Side-chain replacements in a minibinder against an HTH hxlR-type protein

The target was a bacterial HTH hxlR-type domain-containing protein.

Target sequence: MGLPLRKNKVASPPPTCPLTECMSLLKGAWAPNVIWYLGAGPRRFGELRHDIPAISARVLSARLRELEARGVIDRQVLATSPPSVEYALTPLGHELLPAIRALVEVGAKLKKTAKTRRRAPSR

Starting binder sequence: SAEAARKLKSFALAVALLYQMVKGDDRATDRMRRELQAVLDEGARRGLPAAETLRRQQRVIARFTADSPELQEAARLMARRFFGQ

Co-folded model of the target and the binder:
Amino acid sequence: MGLPLRKNKVASPPPTCPLTECMSLLKGAWAPNVIWYLGAGPRRFGELRHDIPAISARVLSARLRELEARGVIDRQVLATSPPSVEYALTPLGHELLPAIRALVEVGAKLKKTAKTRRRAPSR
Amino acid sequence: SAEAARKLKSFALAVALLYQMVKGDDRATDRMRRELQAVLDEGARRGLPAAETLRRQQRVIARFTADSPELQEAARLMARRFFGQ
């Protein structure tokens, strides 16, 4: 059983990321998925692998290093036995979530619309 | 306000990402991204009302999506998601 998630009560700072930089942060394979799952709170490496079963450990490690270097996530070493590592969204990481959520929701609606159009007979 | 500015940026980011995913055209996406950023920058620099900046963003989007009813619908849904209309 994992540790309980703590709710984030800190107000987000204003975004400072220009669109080009934001798009670049989301370019890596699975990067939007990693950010999505961290939106619910801190996750360990193994938990993210479970969240995204198709991701390889090598790719996840590379994405996490990139996101950390760009200030999107923080890496925390917890005083557990043995020590464990968690990743959490920074305020910048949280500012990317609304666009990711919108993509998921609009994408789902477009799939339903396309499905309806294909099923309607030509008459 | 700071909230309105964040919404305008998130909307532009979401539309640019959607455009990239559907078109798969890096050069066109780069051009769209640059134009949307210019609209955001002008709105911030001049202190334009958020509604005016949004109208300008939507004109850019309309031009880039003119040949795709699917993208036009996606952009409309995206605007509703962020701004209610």
């Amino acid at each position: 059983m994992g540790l309980p998630l703590r709710k984030n009560k800190v107000a987000s700072p204003p975004p400072t990321c220009p669109l080009t930089e934001c798009m670049s942060l989301l370019k890596g394979a699975w990067a939007p998925n990693v950010i999505w799952y961290l939106g619910a709170g801190p996750r360990r490496f193994g938990e993210l692998r479970h969240d995204i079963p198709a991701i390889s450990a090598r790719v996840l490690s590379a994405r996490l290093r990139e996101l950390e270097a760009r200030g999107v996530i923080d890496r925390q070493v917890l005083a557990t036995s043995p020590p464990s590592v968690e990743y959490a969204l920074t305020p910048l990481g949280h500012e990317l979530l609304p666009a990711i959520r919108a993509l998921v929701e609009v994408g789902a609606k477009l799939k339903k619309t396309a499905k309806t159009r294909r099923r309607a007979p030509s008459r | 306000s700071a909230e309105a500015a964040r919404k305008l940026k998130s909307f532009a980011l979401a539309v640019a990402l959607l455009y990239q995913m559907v078109k798969g055209d890096d050069r066109a996406t780069d051009r769209m991204r640059r134009e949307l950023q210019a609209v955001l920058d002008e709105g911030a620099r001049r202190g334009l009302p958020a509604a005016e900046t949004l109208r300008r963003q939507q004109r850019v989007i309309a031009r880039f999506t003119a040949d795709s009813p699917e993208l036009q619908e996606a952009a409309r849904l995206m605007a509703r998601r962020f701004f209610g209309q």

All structures and binding outcomes described here were computed, not measured.

Carrying Ala12Trp, the binder was predicted to bind far worse than its parent, the starting design. Ala12, in the binder's first helix, had rested against target Leu19. With tryptophan the binder could not be placed reliably on the target, which suggested that there was no room for so large a ring.

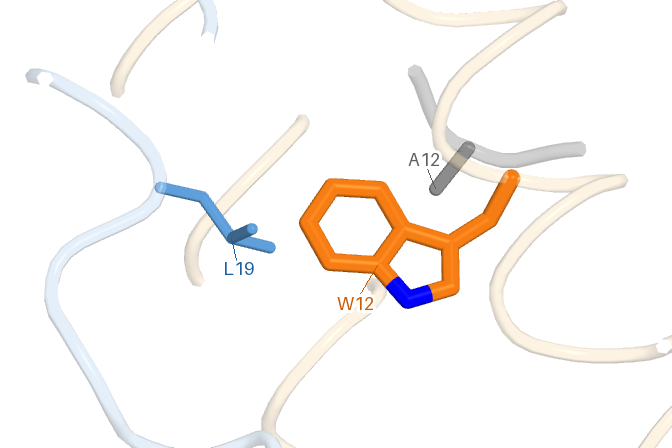
Ala12Trp beside target Leu19, with the old side chain in gray, the new one in orange and the target in blue. Only one of the repeated predictions is pictured each time, with dashes for its possible hydrogen bonds; the text goes by what most predictions agree on, which may be fewer bonds.

Next to the parent, the Ala74Gly variant was predicted to bind the target better. Ala74, in the binder's fourth helix, had lain against target Leu110, whereas glycine only grazed Leu110 and Val106. Elsewhere, binder Lys9 gained a contact with target Thr16. These small shifts did not clearly explain the gain. The variant became the parent.

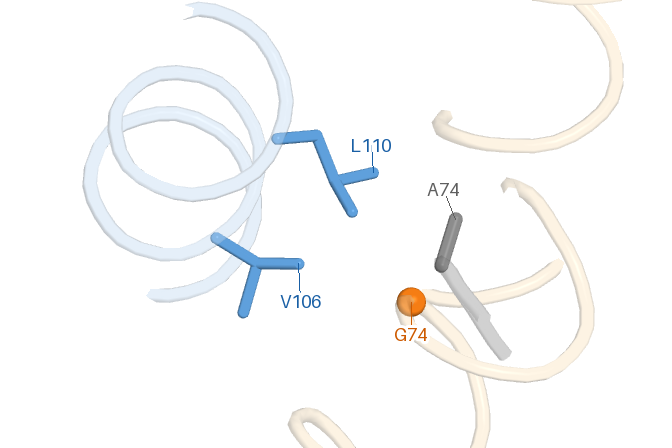
Ala74Gly with target Val106 and Leu110.

With Lys9Trp, computed binding was essentially unaffected. In the first helix, lysine had touched target Thr16 and formed a hydrogen bond to the backbone of Cys17. Tryptophan kept a bond to that backbone and lay against target Pro15, Leu19 and Cys22, while binder Arg80 came close to the similarly charged target Lys109. The added nonpolar contact brought no net benefit, and Lys9 stayed.

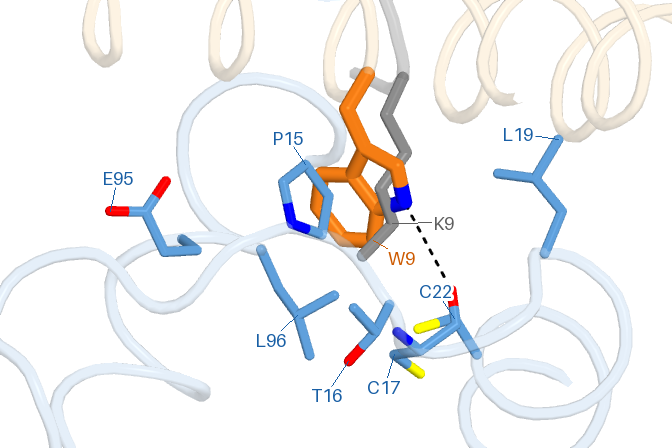
Lys9Trp among target residues including Pro15, Thr16, Cys17, Leu19 and Cys22.

The next replacement was Ala16Leu, and what followed was an enhancement of predicted binding. From the first helix, alanine had reached only target Met23, while leucine spanned both Met23 and Leu19. Binder Leu13 also gained target Leu26, and binder Lys9 lost target Thr16. The longer aliphatic side chain probably covered this hydrophobic patch more fully. Leu16 was carried forward.

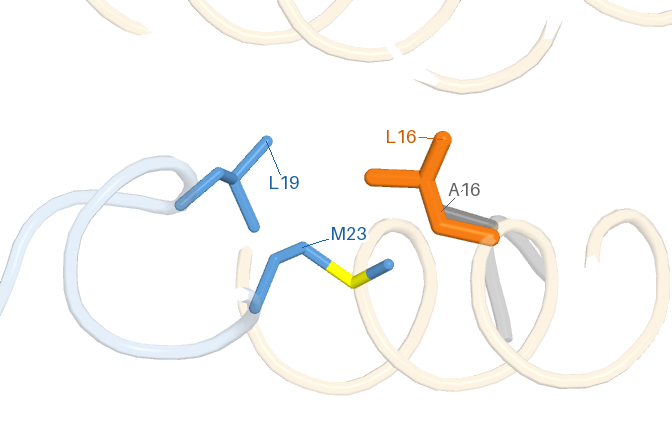
Ala16Leu with target Leu19 and Met23.

Carrying Ala14Val, the binder was expected to bind far worse than the parent. The methyl group of Ala14, in the first helix, had met target Ala99, and the valine variant gave no dependable bound structure. Facing alanines let helices approach closely, so even a modest branched side chain may have wedged them apart.

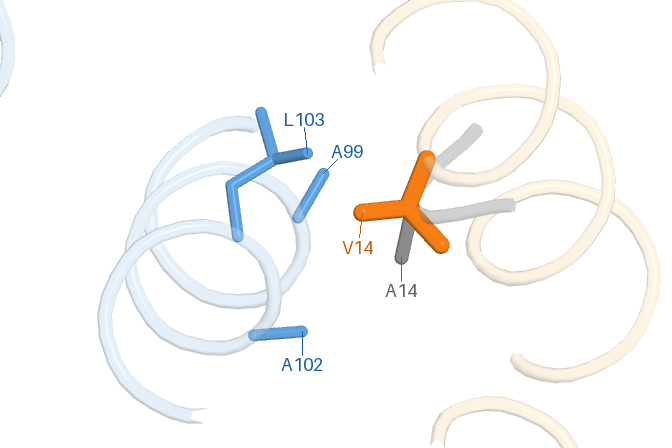
Ala14Val with target Ala99, Ala102 and Leu103.

Compared with the parent, the Ala14Glu variant bound far worse in the prediction. No trustworthy arrangement of the complex emerged here either. Glutamate would presumably have pushed both extra bulk and a charge into the nonpolar contact with target Ala99. The parent kept Ala14.

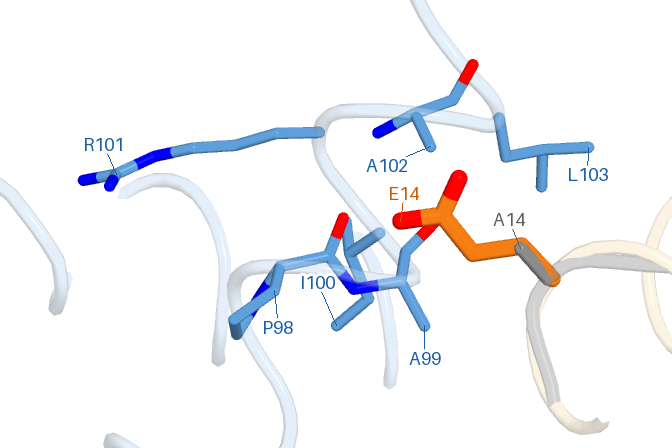
Ala14Glu laid onto the earlier design's pose, with target residues Pro98 through Leu103.

As for Gly74Lys, modelled binding was about unchanged. Where glycine had skimmed target Val106 and Leu110, lysine settled against Val106. Binder Leu18 and Glu73 lost their contacts with target Leu110, and binder Leu77 lost target Lys109. Since a long side chain did as well as glycine, small size alone could not account for glycine's advantage over alanine. Gly74 was retained.

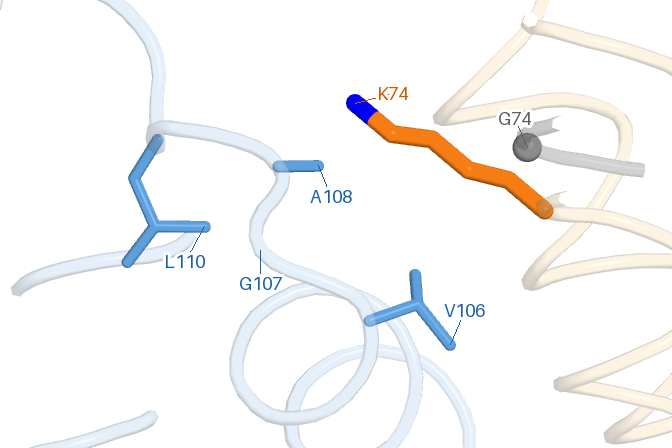
Gly74Lys with target Val106, Gly107, Ala108 and Leu110.

The binder was then changed by Leu16Tyr, and predicted binding was impaired. Tyrosine kept leucine's contact with target Met23 but not the one with Leu19. Binder Leu17 also lost target Met23, and binder Arg33 lost target Leu19. New hydrogen bonds from binder Gln37 to the backbone and side chain of target Thr20 did not make up the difference. The rigid ring seemed to fit this patch less well than an aliphatic chain, and Leu16 stayed.

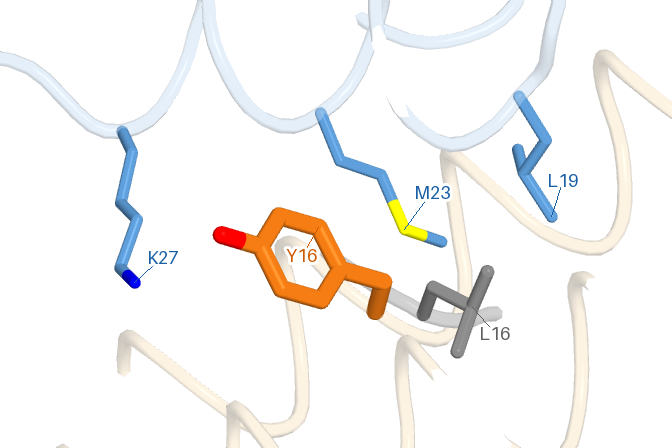
Leu16Tyr with target Leu19, Met23 and Lys27.

With Leu13Val in place, the binder was predicted to bind worse than the parent. Leu13 had extended from the first helix to target Cys22, Met23, Leu26 and Ala99. Valine held only Cys22 and Ala99, and binder Leu16 lost touch with target Leu19. The shorter side chain probably left this hydrophobic site underfilled, and it was not kept.

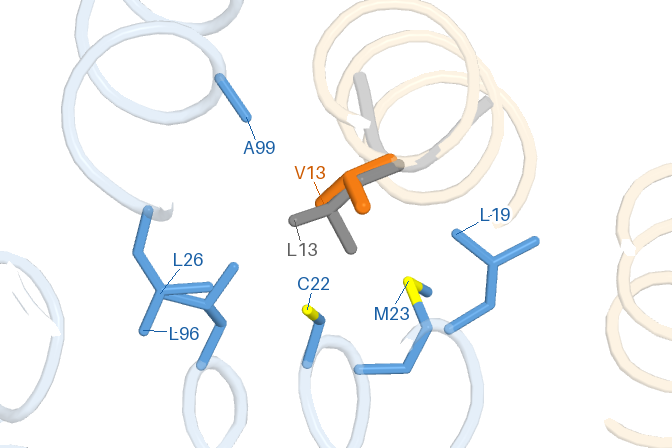
Leu13Val among target residues including Cys22, Met23, Leu26 and Ala99.

Next to the parent, the Glu73Val variant was computed to bind about equally well. Both side chains leaned on target Leu110 from the fourth helix, so that contact appeared indifferent to whether the residue was charged or nonpolar. The parent was unchanged.

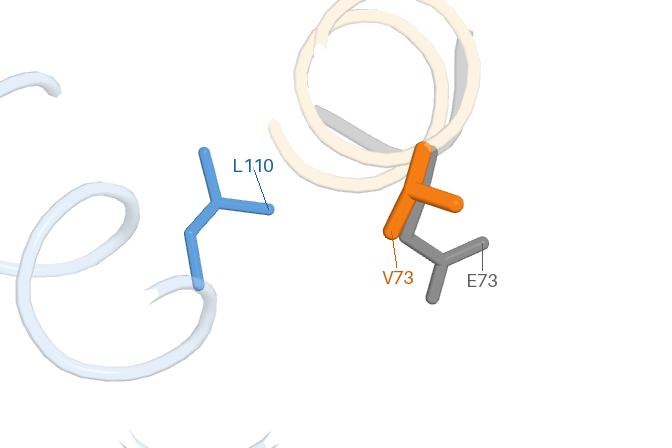
Glu73Val with target Leu110.

With Arg33Ala, predicted binding improved. Arg33, in the binder's second helix, had contacted target Leu19, Thr20 and Met23 and formed a hydrogen bond to Thr20. Alanine gave up that bond and Met23 but still met Leu19 and Thr20. A long, flexible, charged side chain beside a hydrophobic patch may have cost more than its hydrogen bond returned. Ala33 joined Gly74 and Leu16 in the parent.

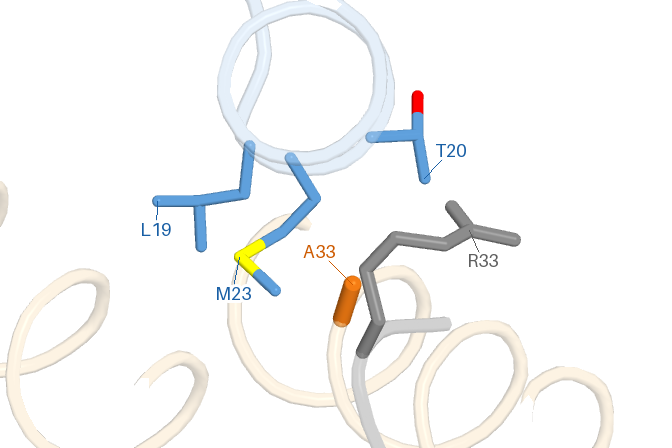
Arg33Ala with target Leu19, Thr20 and Met23.

The next trial made the replacement Asp41Arg, with no net effect on modelled binding. Neither residue at this second-helix position made lasting contact with the target, which probably explained why reversing the charge mattered so little. Asp41 remained.

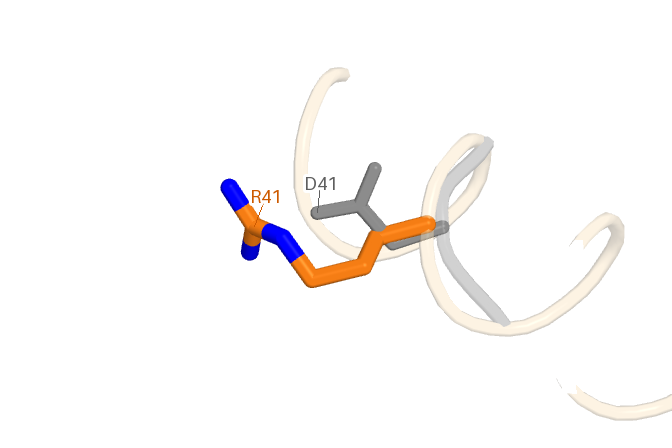
Asp41Arg, with no target residue near enough to be drawn.

Carrying Leu16Ile, the binder was expected to bind much like the parent. Isoleucine bridged target Leu19 and Met23 just as leucine had. Reaching both with an aliphatic side chain seemed to matter more than where that chain branched. Leucine was kept.

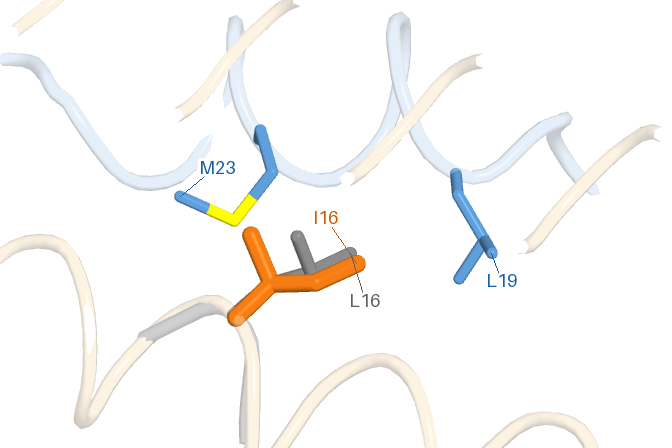
Leu16Ile with target Leu19 and Met23.

Set against the parent, the Ala33Tyr variant was predicted to bind far worse. Alanine had touched target Leu19 and Thr20, but tyrosine touched only Thr20. Both large residues seen at this position had now ranked below alanine, suggesting limited space, although the one visible loss did not fully explain so steep a drop. Ala33 stayed.

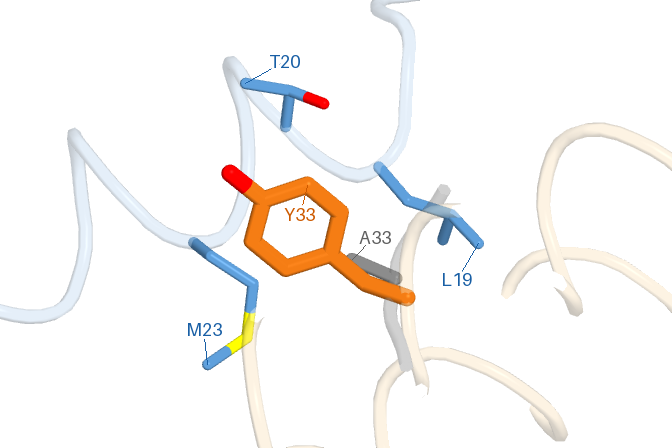
Ala33Tyr with target Leu19, Thr20 and Met23.

In the case of Arg34Ala, computed binding was about the same. Arginine and alanine alike only brushed target Thr20 from the second helix. A salt bridge appeared between binder Asp30 and target Lys27 without an overall gain, and the replacement was not carried forward.

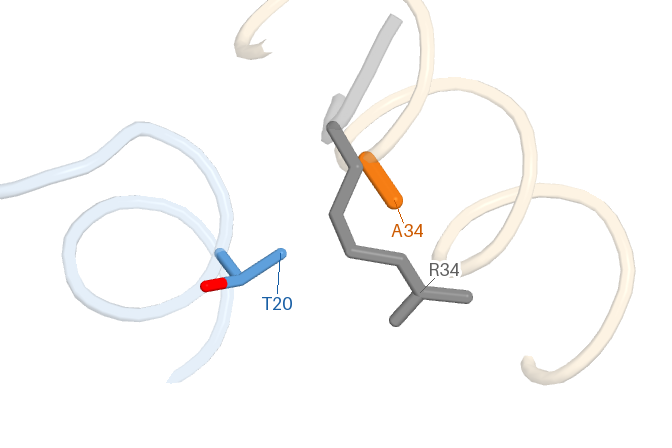
Arg34Ala with target Thr20.

The binder was changed by Ala14Met, and a severe impairment of predicted binding followed. In place of the parent's contact between Ala14 and target Ala99, there was no reliable complex to inspect. Methionine is nonpolar, flexible and unbranched, so its result alongside valine and glutamate pointed to size as the shared problem. Ala14 was again retained.

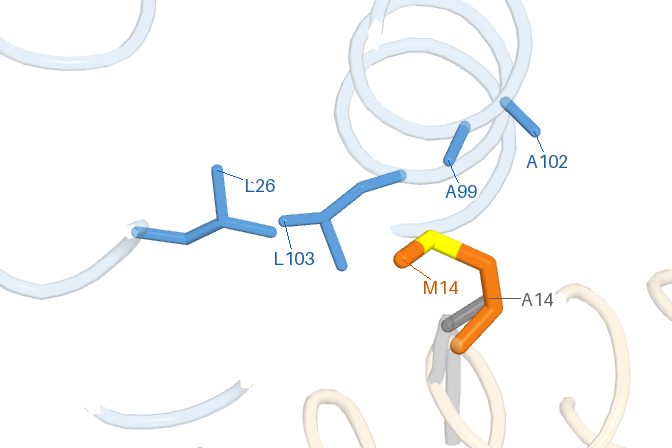
Ala14Met with target Leu26, Ala99, Ala102 and Leu103.

Bearing Arg34Gly, the binder was modelled as binding like the parent. Glycine made the same glancing contact with target Thr20 as arginine, further suggesting that this side chain added little to the interface. The parent stood.

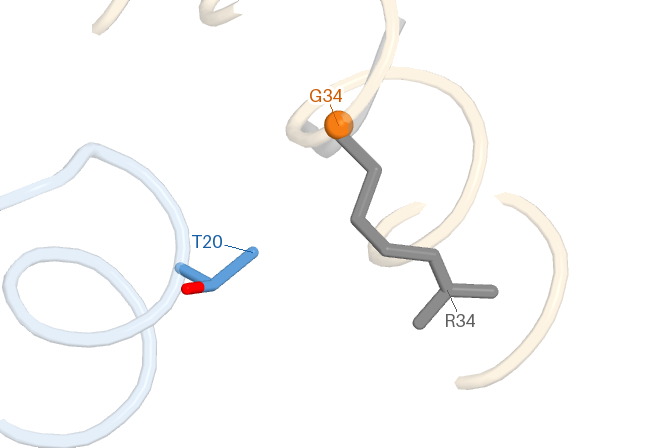
Arg34Gly with target Thr20.

Next to the parent, the Leu40Phe variant was predicted to bind about equally well. Leu40, in the second helix, had rested on target Leu19, whereas phenylalanine made no persistent contact with the target. This particular contact with Leu19 therefore seemed dispensable. Leu40 was left in place.

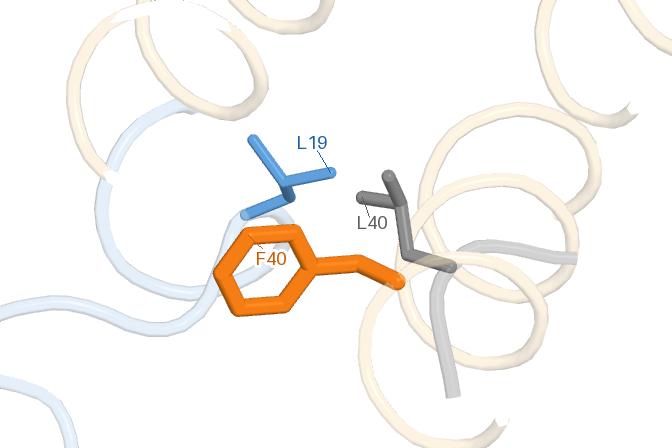
Leu40Phe with target Leu19.

With Lys9Arg, expected binding was largely unaffected. In this parent, Lys9 formed a hydrogen bond to the backbone of target Cys17 and a salt bridge with target Glu95. Arginine exchanged both for a contact with target Thr16, and binder Gln37 lost target Pro18. Those polar interactions may have been worth little, as is common where water competes for them. Lys9 was kept.

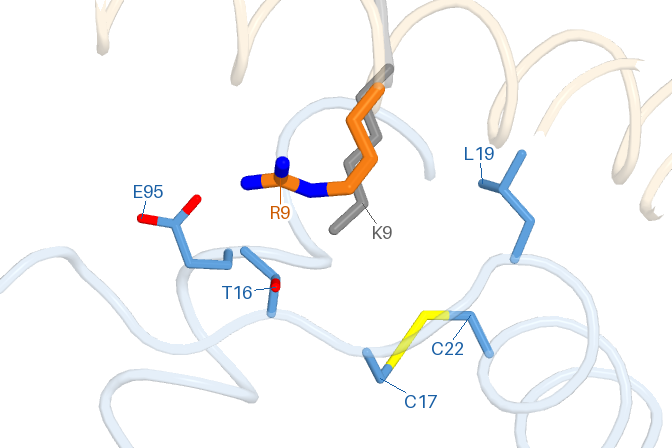
Lys9Arg among target residues including Thr16, Cys17 and Glu95.

The best design overall carried Ala16Leu, Arg33Ala and Ala74Gly. It was predicted to bind far better than the starting design, and its interface was modelled with confidence.

Final binder sequence: SAEAARKLKSFALAVLLLYQMVKGDDRATDRMARELQAVLDEGARRGLPAAETLRRQQRVIARFTADSPELQEGARLMARRFFGQ

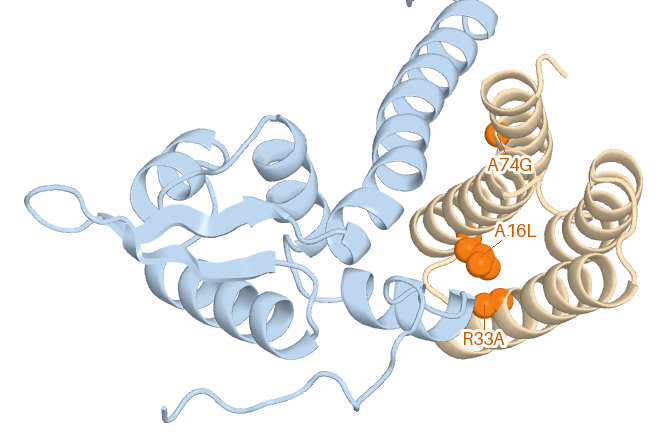
The whole final complex, with the target in pale blue, the binder in pale orange and the replacements Ala16Leu, Arg33Ala and Ala74Gly marked by orange spheres.

Taken together, the predictions favored a closely fitted nonpolar face against two helical stretches of the target, one bearing Leu19, Cys22, Met23 and Leu26 and the other running from Pro98 to Leu110. In the final model, binder Leu17, Leu18, Met21 and Met78 gathered around target Leu103, while binder Leu77 met target Val106 and binder Phe82 met target Pro98 and Ala102. Binder Gln37 formed a hydrogen bond to the backbone of target Leu19, and binder Arg81 a salt bridge with target Glu105. None of these binder residues was varied, so their individual worth remained untested.

Among the binder positions that were varied, the predictions favored leucine over the shorter valine at 13, and leucine or isoleucine at 16 to span target Leu19 and Met23. They favored alanine at 12, 14 and 33, where the binder appeared to approach the target closely. At 74, glycine ranked above alanine and lysine matched glycine, with no clear structural reason. Positions 9, 34, 40, 41 and 73 tolerated the replacements tried, and extra hydrogen bonds or salt bridges were no guarantee of better predicted binding. The predictions argued against shortening Leu13 or placing tyrosine at 16, and most strongly against a bulky ring at 12 or 33 or a side chain larger than alanine at 14.